# Reading an antibody interface on a STAS-like domain

The target is a STAS-like domain-containing protein from Coprobacillaceae, and the sequence here may be one domain of it. The binder is an antibody Fv.

Target sequence: MEIEIVQYAQGDTAVSYDEGKKCYAEIKKCLNKNERIILNFKDVNYVITAFLNPIIGDLIMENDENIMNRIEIENANNDILNKIKIVKDGALLKRNDLDEE

Starting Fv: VH: EVQLVESGGGLVQPGGSLRLSCAASGFTFSKRRMTWVRQAPGKGLEWVSVITARGTTKYADSVKGRFTISRHNSKNTLFLQMNSLRAEDTAVYYCARLRVLSPGGVWGQGTTVTVSS VL: DIQMTQSPSSLSASVGDRVTITCRASQSIFFGLNWYQQKPGKAPKLLIFAADRLHTGAPSRFSGSGSGTDFTLTISSLQPEDFATYYCQQWGFKSPPTFGQGTKLEIK

Computed backbone of the complex, before any changes:
Amino acid sequence: MEIEIVQYAQGDTAVSYDEGKKCYAEIKKCLNKNERIILNFKDVNYVITAFLNPIIGDLIMENDENIMNRIEIENANNDILNKIKIVKDGALLKRNDLDEE
Amino acid sequence: EVQLVESGGGLVQPGGSLRLSCAASGFTFSKRRMTWVRQAPGKGLEWVSVITARGTTKYADSVKGRFTISRHNSKNTLFLQMNSLRAEDTAVYYCARLRVLSPGGVWGQGTTVTVSS
Amino acid sequence: DIQMTQSPSSLSASVGDRVTITCRASQSIFFGLNWYQQKPGKAPKLLIFAADRLHTGAPSRFSGSGSGTDFTLTISSLQPEDFATYYCQQWGFKSPPTFGQGTKLEIK
């Protein structure tokens, strides 16, 4: 299953928390189908952490830690990858002691 | 301090059985996915089996149908019942908590299983 | 299953050298990778989790980097006690946990 991040962007920038939440709702539908998910950043040049918080942060906090291996990041430039790392690190500090599946 | 201590290894003939135990402490055992990993002499690490917090199990193809993983959450103990043992099962068996996005990766000292005539 | 290809299989280096060990996953595992050190006769010991997070008690000369499929463990200045075998490990979607084949580091 491939999700095109540009569909949640304004032009080539993904800067909306609300669009990030809509994207996460679509990710959750794919997860319920037990599918691997590609997040495709083609034609996206800039994101903010507020957009990434639901799609990376909440994903890490709400799911089994193996969840990241269901998500593949494609066509993200280095700035986007660095922001994904920042959001990942923040989410790891906040993870609750969940039952592991 | 997180600790895992294995016991129950020994010398056994092919076709025999052994039951390995792992005593866990220093963490909420009932919430953790637990694994057995083995290492044959001079070889690398090979995953054997996993049991989830809710009791779902999986096995490596090489042991499926012969080994059974189980847990006793109130006693903080993980088990591996090994039946129909073969020479290629000879290894050090580790109890491990394998997490990749959290500080896990905790291993016991290992218990040695030798399957030999 | 997700296969981990670790390189090199063995390495000799001198005290003070910078050492780099790599691991490649057969599919994306994002940051879902550990690095372990194993000394002869001992259990593996966690050095790095989440690809780049130093485990408490691991020496600061160890660092991890990478995401997706390509990962690196670096020892910035090799010490005599770093003689060991190093393994990467992942636990991916619809895959059992899998390990790289190991890198045996020998100190000259």

The site spans helical residues from E65 to R70 and I84 to L93, the strand I71–I73, the loop N34–R36 and the acidic C-terminal tail, D97–E101. Target residues carry no prefix, while H: and L: mark the binder's heavy and light chains, each numbered sequentially rather than by an antibody scheme.

Every structure and binding effect described here is predicted by computation, not measured. Each candidate is built on the incumbent, the best design so far, and judged against it.

## 1. L:W91A

In CDR-L3, L:W91 only grazes N66 and N69. Cutting it back to alanine is predicted to be strongly deleterious. No reliable pose emerges, so the starting design stays. Such light contact hardly explains the loss; the ring may instead support the binder's own loops.

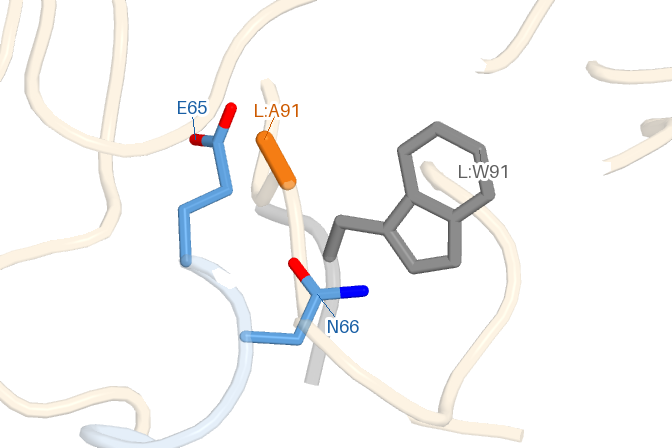
L:W91A near E65 and N66, overlaid on the incumbent's pose, with the old side chain gray, the new one orange and target residues blue. Each close-up shows one of several predicted models, with close polar atoms joined by dashes; the text follows the consensus of the predictions, so the two can differ.

## 2. H:A53R

H:A53 of CDR-H2 rests against D99 and makes a backbone-to-backbone hydrogen bond with E100. Arginine here is computed to be highly unfavorable and is not kept. The complex cannot be modelled with confidence, and the contacts offer no clear reason. A positive charge beside acids evidently does not guarantee a gain.

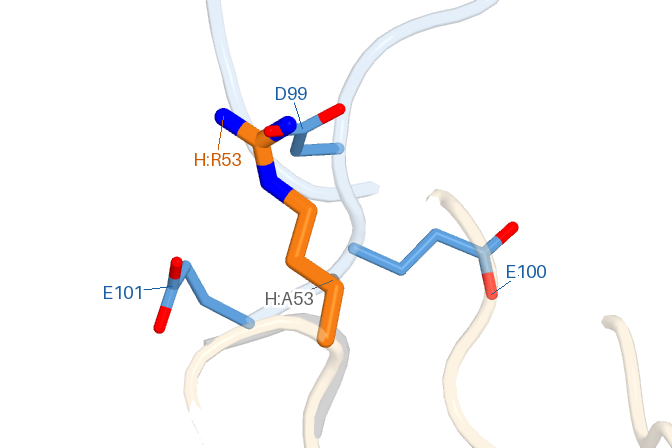
H:A53R near D99, E100 and E101, overlaid on the incumbent's pose.

## 3. H:S102F, L:D52E and L:F93L

H:S102 in CDR-H3 brushes E65 and R95. L:D52 in CDR-L2 forms salt bridges with K85 and K88, close to the like-charged D89, and L:F93 in CDR-L3 lies against N34, E35, R36 and R70. The trio is predicted to be severely deleterious, and the incumbent stands. Without a trustworthy pose, we cannot choose among added bulk, a longer acid and a lost ring as the cause.

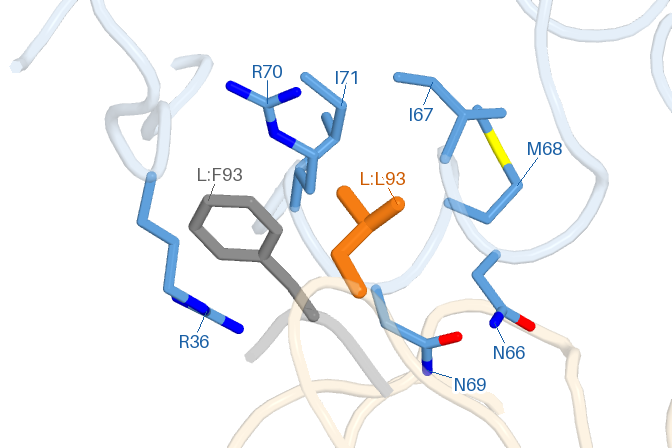
L:F93L with R36 and N66 through I71, overlaid on the incumbent's pose.

## 4. L:F93W

This candidate enlarges the ring that covers N34, E35, R36 and R70. The mutation is computed to be unfavorable, so it is set aside.

Tryptophan keeps those neighbors and adds N69, while L:K94 gains a hydrogen bond to N34 and H:R99 a salt bridge with D99. However, H:K31 loses its contacts with D97 and D99, and H:R32 its salt bridge with D97. The losses at the tail may outweigh the local gain.

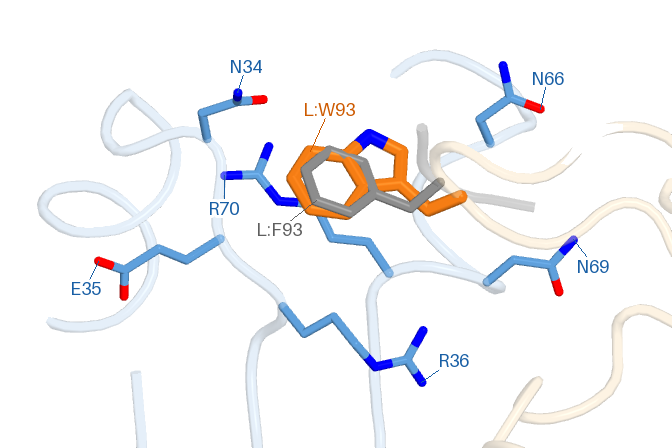
L:F93W among N34, E35, R36, N66, N69 and R70.

## 5. H:K31H

H:K31 of CDR-H1 leans on D99 and hydrogen-bonds to the backbones of D97 and E100. Histidine is predicted to be strongly deleterious, leaves the pose uncertain and is dropped. Shorter and mostly uncharged, it probably matches the acidic tail less well than lysine does.

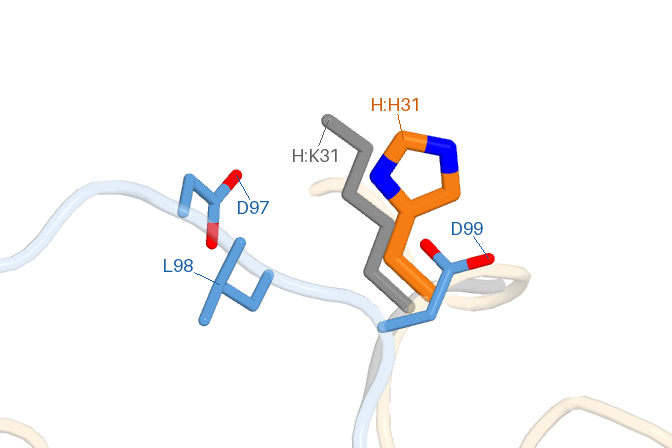
H:K31H beside D97, L98 and D99, overlaid on the incumbent's pose.

## 6. H:V100I, L:W91L and L:G92E

The backbone of H:V100 in CDR-H3 hydrogen-bonds to E65. L:W91 lightly touches N66 and N69, and its neighbor L:G92 just reaches N69. Together the mutations are computed to be highly unfavorable, and none is retained. No dependable pose results. Removing L:W91 is again a suspect, but the other two changes could contribute.

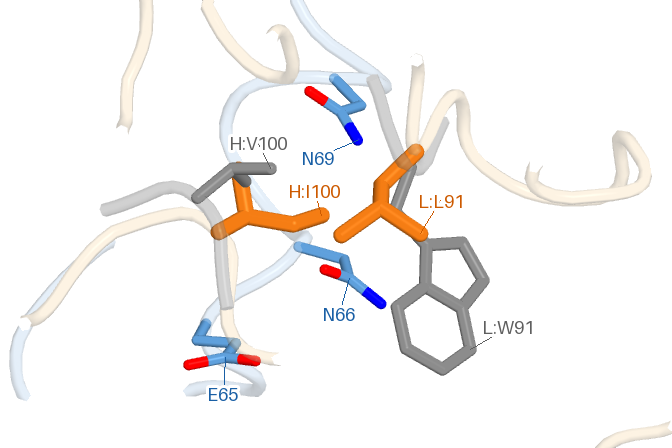
H:V100I and L:W91L with E65, N66 and N69.

## 7. L:R53Y

L:R53, in CDR-L2, makes only glancing contact with D89. The prediction for tyrosine is strongly deleterious, with no credible pose, so arginine stays. The contact alone explains little, though the positive charge may help offset the nearness of L:D52 to D89.

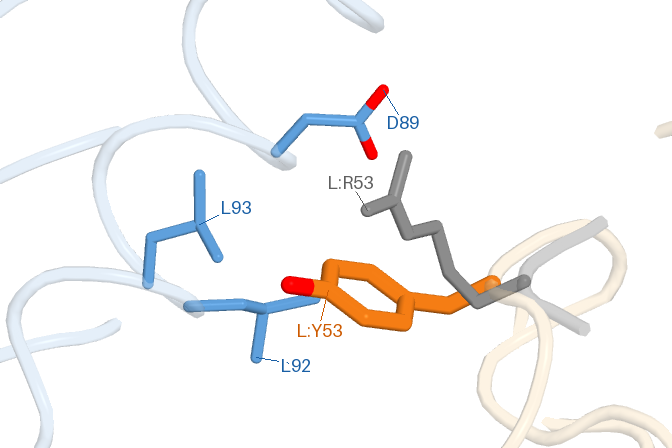
L:R53Y near D89, L92 and L93.

## 8. H:R32Q, H:A53L and L:F30M

H:R32 in CDR-H1 forms salt bridges with D97 and E100 and hydrogen-bonds to the L98 backbone. H:A53 meets D99 and E100, while L:F30 in CDR-L1 nestles against M68, I73 and I84. This set is computed to be highly unfavorable and is discarded. Its pose is unresolved. Giving up either the charge at the tail or the ring on the hydrophobic patch could be costly, but the effects cannot be separated.

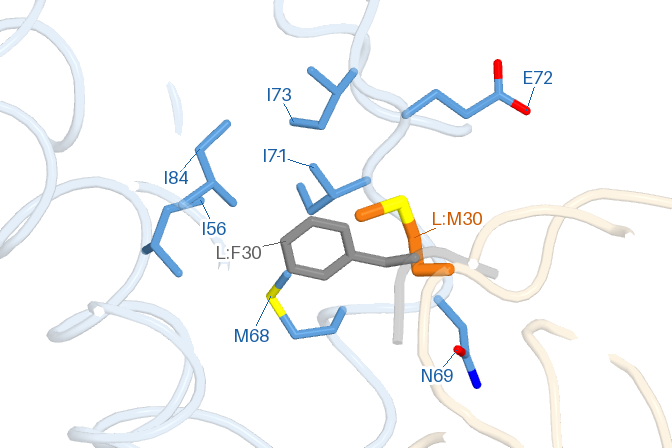
L:F30M with I56, M68, N69, I71, E72, I73 and I84.

## 9. H:A53R, L:S28Y and L:F93W

L:S28 in CDR-L1 touches E72 and makes a backbone hydrogen bond to R36. H:A53 sits at D99 and E100, and L:F93 covers N34, E35, R36 and R70. The combination is predicted to be beneficial, and all three mutations enter the new incumbent.

L:Y28 lies along I71, E72 and I73 and hydrogen-bonds to the I73 backbone. H:R53 forms a salt bridge with D99, and L:W93 contacts N34, R36 and R70. New salt bridges also join H:R33 to E65 and H:R99 to D97, while the H:K31–D97 hydrogen bond and the packing of H:R99 on E100 disappear.

Two of these mutations fare worse alone, which makes the tyrosine's wider cover of the strand a tempting explanation. It is never tested by itself, however, so the credit belongs to the set.

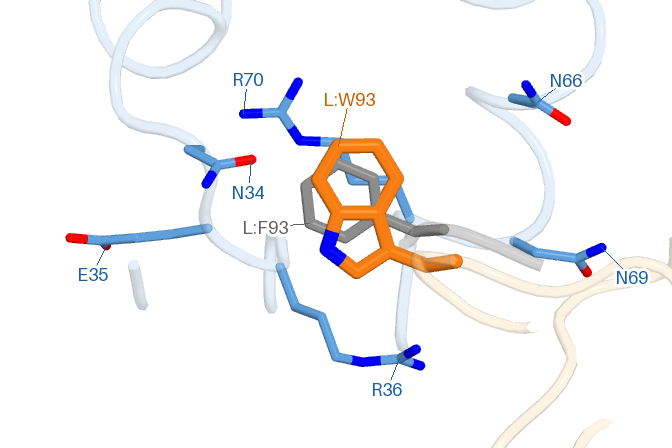
L:F93W surrounded by N34, E35, R36, N66, N69 and R70.

## 10. H:L101Y

H:L101 in CDR-H3 contacts E65, M68 and L92, and its backbone hydrogen-bonds to E65. Tyrosine is computed to be favorable and is carried forward.

H:Y101 keeps M68 and L92 but gives up the E65 contacts. Elsewhere, L:W93 picks up N69 and H:R33 loses a salt bridge with D64. A broad ring may cover the two hydrophobic side chains better than leucine can, although the contacts alone do not establish this.

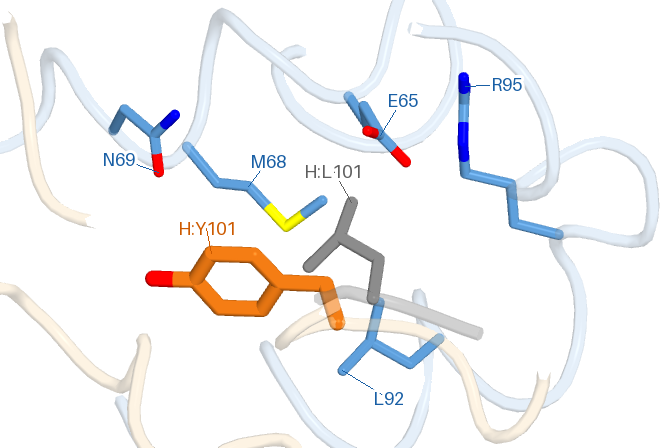
H:L101Y with E65, M68, N69, L92 and R95.

## 11. L:D52Y

L:D52 rests on K85 and pairs with the charges of K85 and K88, despite the nearby D89. Exchanging it for tyrosine is predicted to be deleterious, and aspartate remains.

The tyrosine touches all three residues and hydrogen-bonds to K88 and D89. L:R53 gains a salt bridge with D89 and L:F30 reaches K88, but L:A50 loses its backbone hydrogen bond to K88 and L:Y28 its packing on I73. Charge pairing with the lysines appears to be worth more than relief from the repulsion of D89.

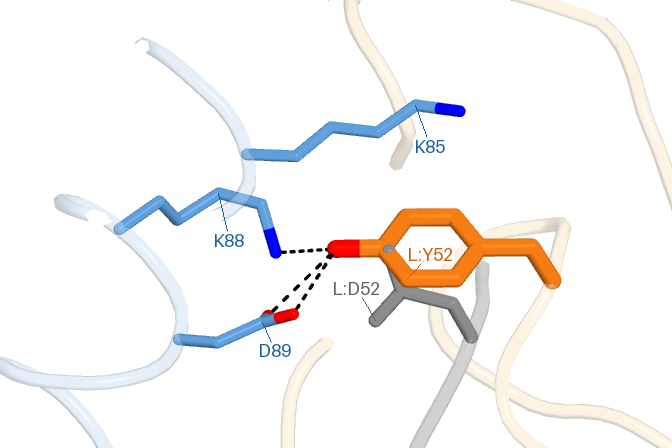
L:D52Y facing K85, K88 and D89.

## 12. L:G92A

L:G92 scarcely meets N69, and alanine adds only a methyl group. The effect is computed to be highly unfavorable, so glycine is retained. No convincing pose is found. CDR-L3 may need a backbone shape that suits glycine, or may lack room for a side chain here; either would also fit candidate 6.

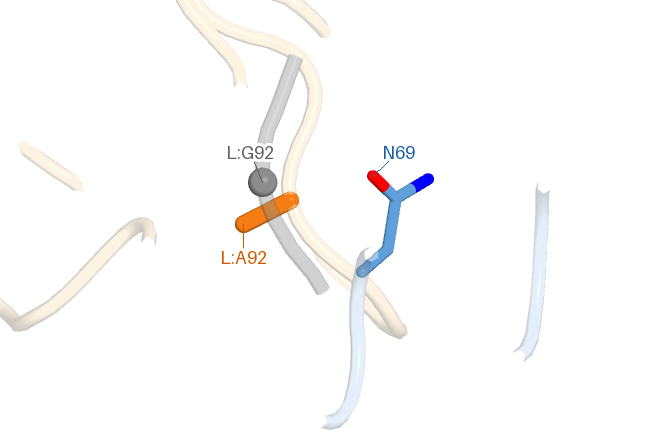
L:G92A next to N69.

## 13. H:Y101N, H:S102L and L:F30Q

H:Y101 covers M68 and L92, H:S102 has no persistent target contact, and L:F30 now sits among M68, I71, I73 and I84. These mutations are predicted to be severely deleterious, and the incumbent holds. The model gives no reliable complex. Placing two polar amides against hydrophobic surface is a likely cause, though no single mutation is isolated.

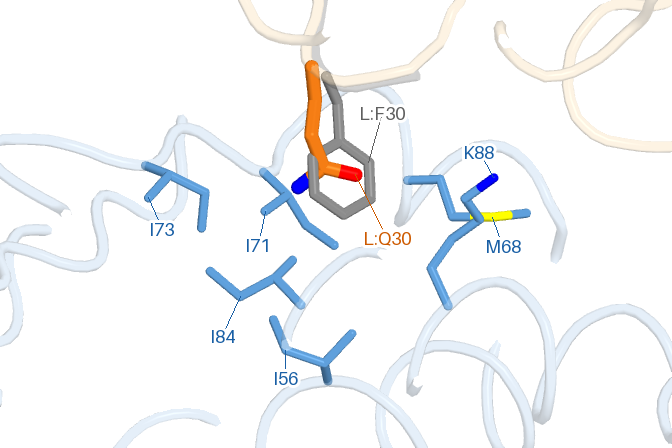
L:F30Q with I56, M68, I71, I73, I84 and K88, overlaid on the incumbent's pose.

## 14. H:G104K

H:G104 in CDR-H3 makes no lasting contact with the target. Lysine is computed to be favorable, and this candidate becomes the incumbent. The new side chain reaches D99. The contact is packing rather than a defined salt bridge, but extra positive charge near the acidic tail plausibly helps as well.

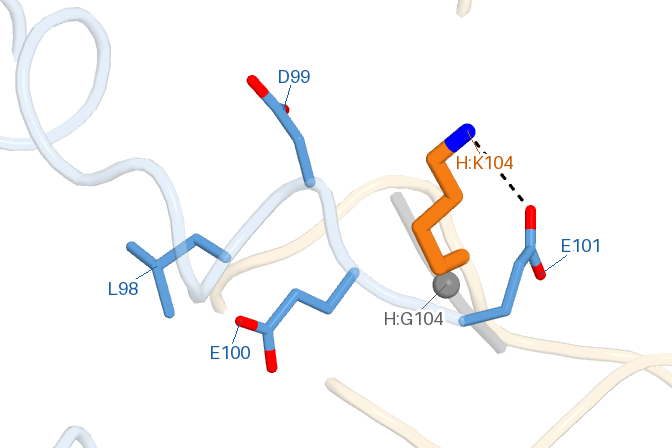
H:G104K near L98, D99, E100 and E101.

## 15. L:D52W

L:D52 still forms salt bridges with K85 and K88 beside D89. Tryptophan is predicted to be strongly deleterious and is not adopted. This time the pose cannot be placed with confidence. Like tyrosine, tryptophan removes the charge that pairs with the lysines, and its larger ring may be harder to accommodate.

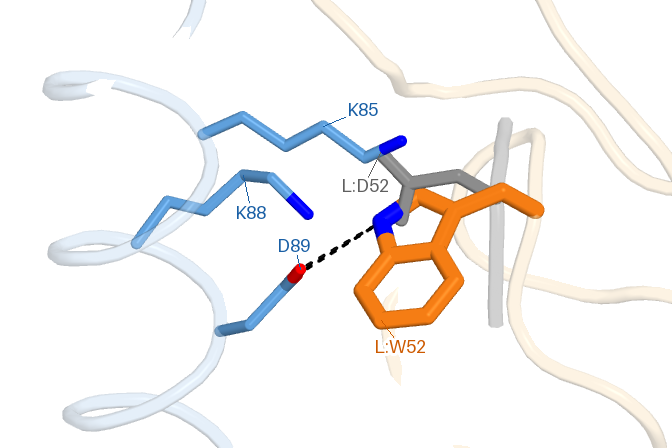
L:D52W facing K85, K88 and D89.

## 16. H:Y101I, L:R53Y and L:W93S

In the incumbent, H:Y101 lies on M68 and L92, L:R53 on L93, and L:W93 across N34, E35, R36, N69 and R70. Changing all three is computed to be highly unfavorable, so the incumbent is unchanged.

The pose shifts. H:I101 touches E65, M68, L92 and R95, and L:Y53 touches D89, L92 and L93, but L:S93 retains only R70. H:K31 and H:R33 gain contacts, while H:K104 leaves D99 and L:F31 leaves K85. Uncovering the N34–R36 loop may matter, yet L:R53Y also fares poorly alone, so the cause remains uncertain.

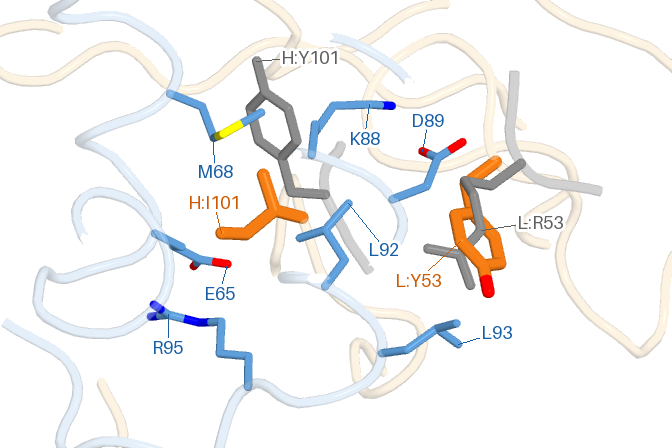
H:Y101I and L:R53Y with E65, M68, K88, D89, L92, L93 and R95.

## 17. L:F30H

L:F30 occupies the patch formed by M68, I71, I73 and I84. Histidine is predicted to be strongly deleterious, yields no secure pose and is rejected. It preserves a ring, but a smaller and more polar one, which suggests that this patch needs hydrophobic bulk. The candidates carrying methionine or glutamine here are consistent with that reading.

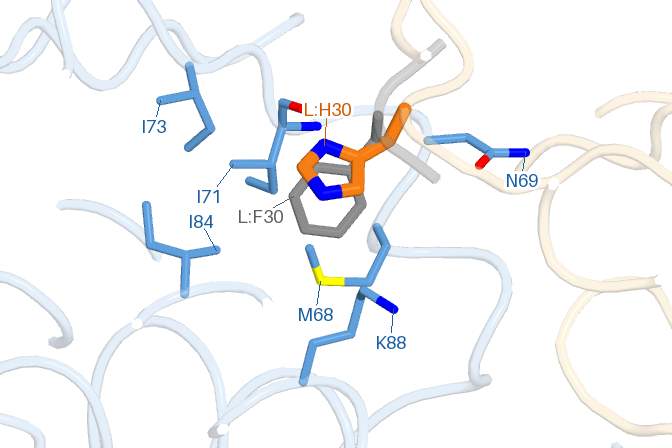
L:F30H with M68, N69, I71, I73, I84 and K88.

## What the target wants from a binder

The best design overall is candidate 14, which carries H:A53R, H:L101Y, H:G104K, L:S28Y and L:F93W. It is predicted to be far better than the start, with a confidently modelled interface.

Final Fv: VH: EVQLVESGGGLVQPGGSLRLSCAASGFTFSKRRMTWVRQAPGKGLEWVSVITRRGTTKYADSVKGRFTISRHNSKNTLFLQMNSLRAEDTAVYYCARLRVYSPKGVWGQGTTVTVSS VL: DIQMTQSPSSLSASVGDRVTITCRASQYIFFGLNWYQQKPGKAPKLLIFAADRLHTGAPSRFSGSGSGTDFTLTISSLQPEDFATYYCQQWGWKSPPTFGQGTKLEIK

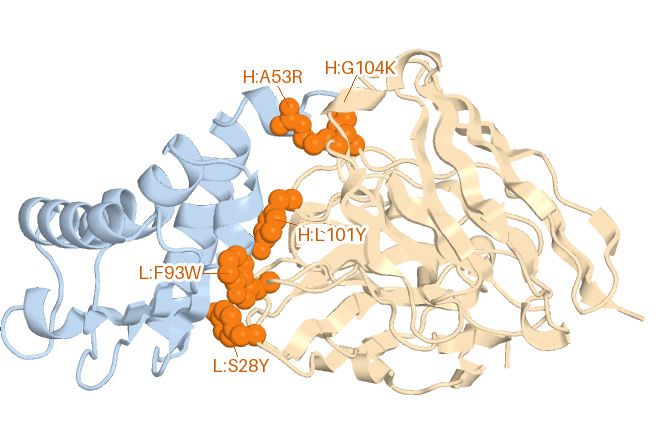
The whole final complex, with the target pale blue, the binder pale orange and side chains that differ from the start as orange spheres.

The predictions favor aromatic cover over the hydrophobic parts of the site: L:F30 on M68, I71, I73 and I84, and H:Y101 on M68 and L92. L:Y28 along the strand and L:W93 over the N34–R36 loop extend that cover, although their benefit appears only in a set with H:R53, which has no steady target contact in the final model.

They also favor complementary charge. L:D52 pairs with K85 and K88, beside the packing of L:F31 and the backbone hydrogen bond from L:A50. The heavy chain meets the target's acids with basic residues: H:R99 pairs with E65, H:R97 pairs with E101, H:K104 rests on D99 and H:R32 hydrogen-bonds to the E100 backbone.

The predictions argue against a polar residue at L:F30, an aromatic ring at L:D52 or L:R53, and histidine at H:K31. They also favor leaving L:W91 and L:G92 intact, since light contact with the target does not make a residue safe to change.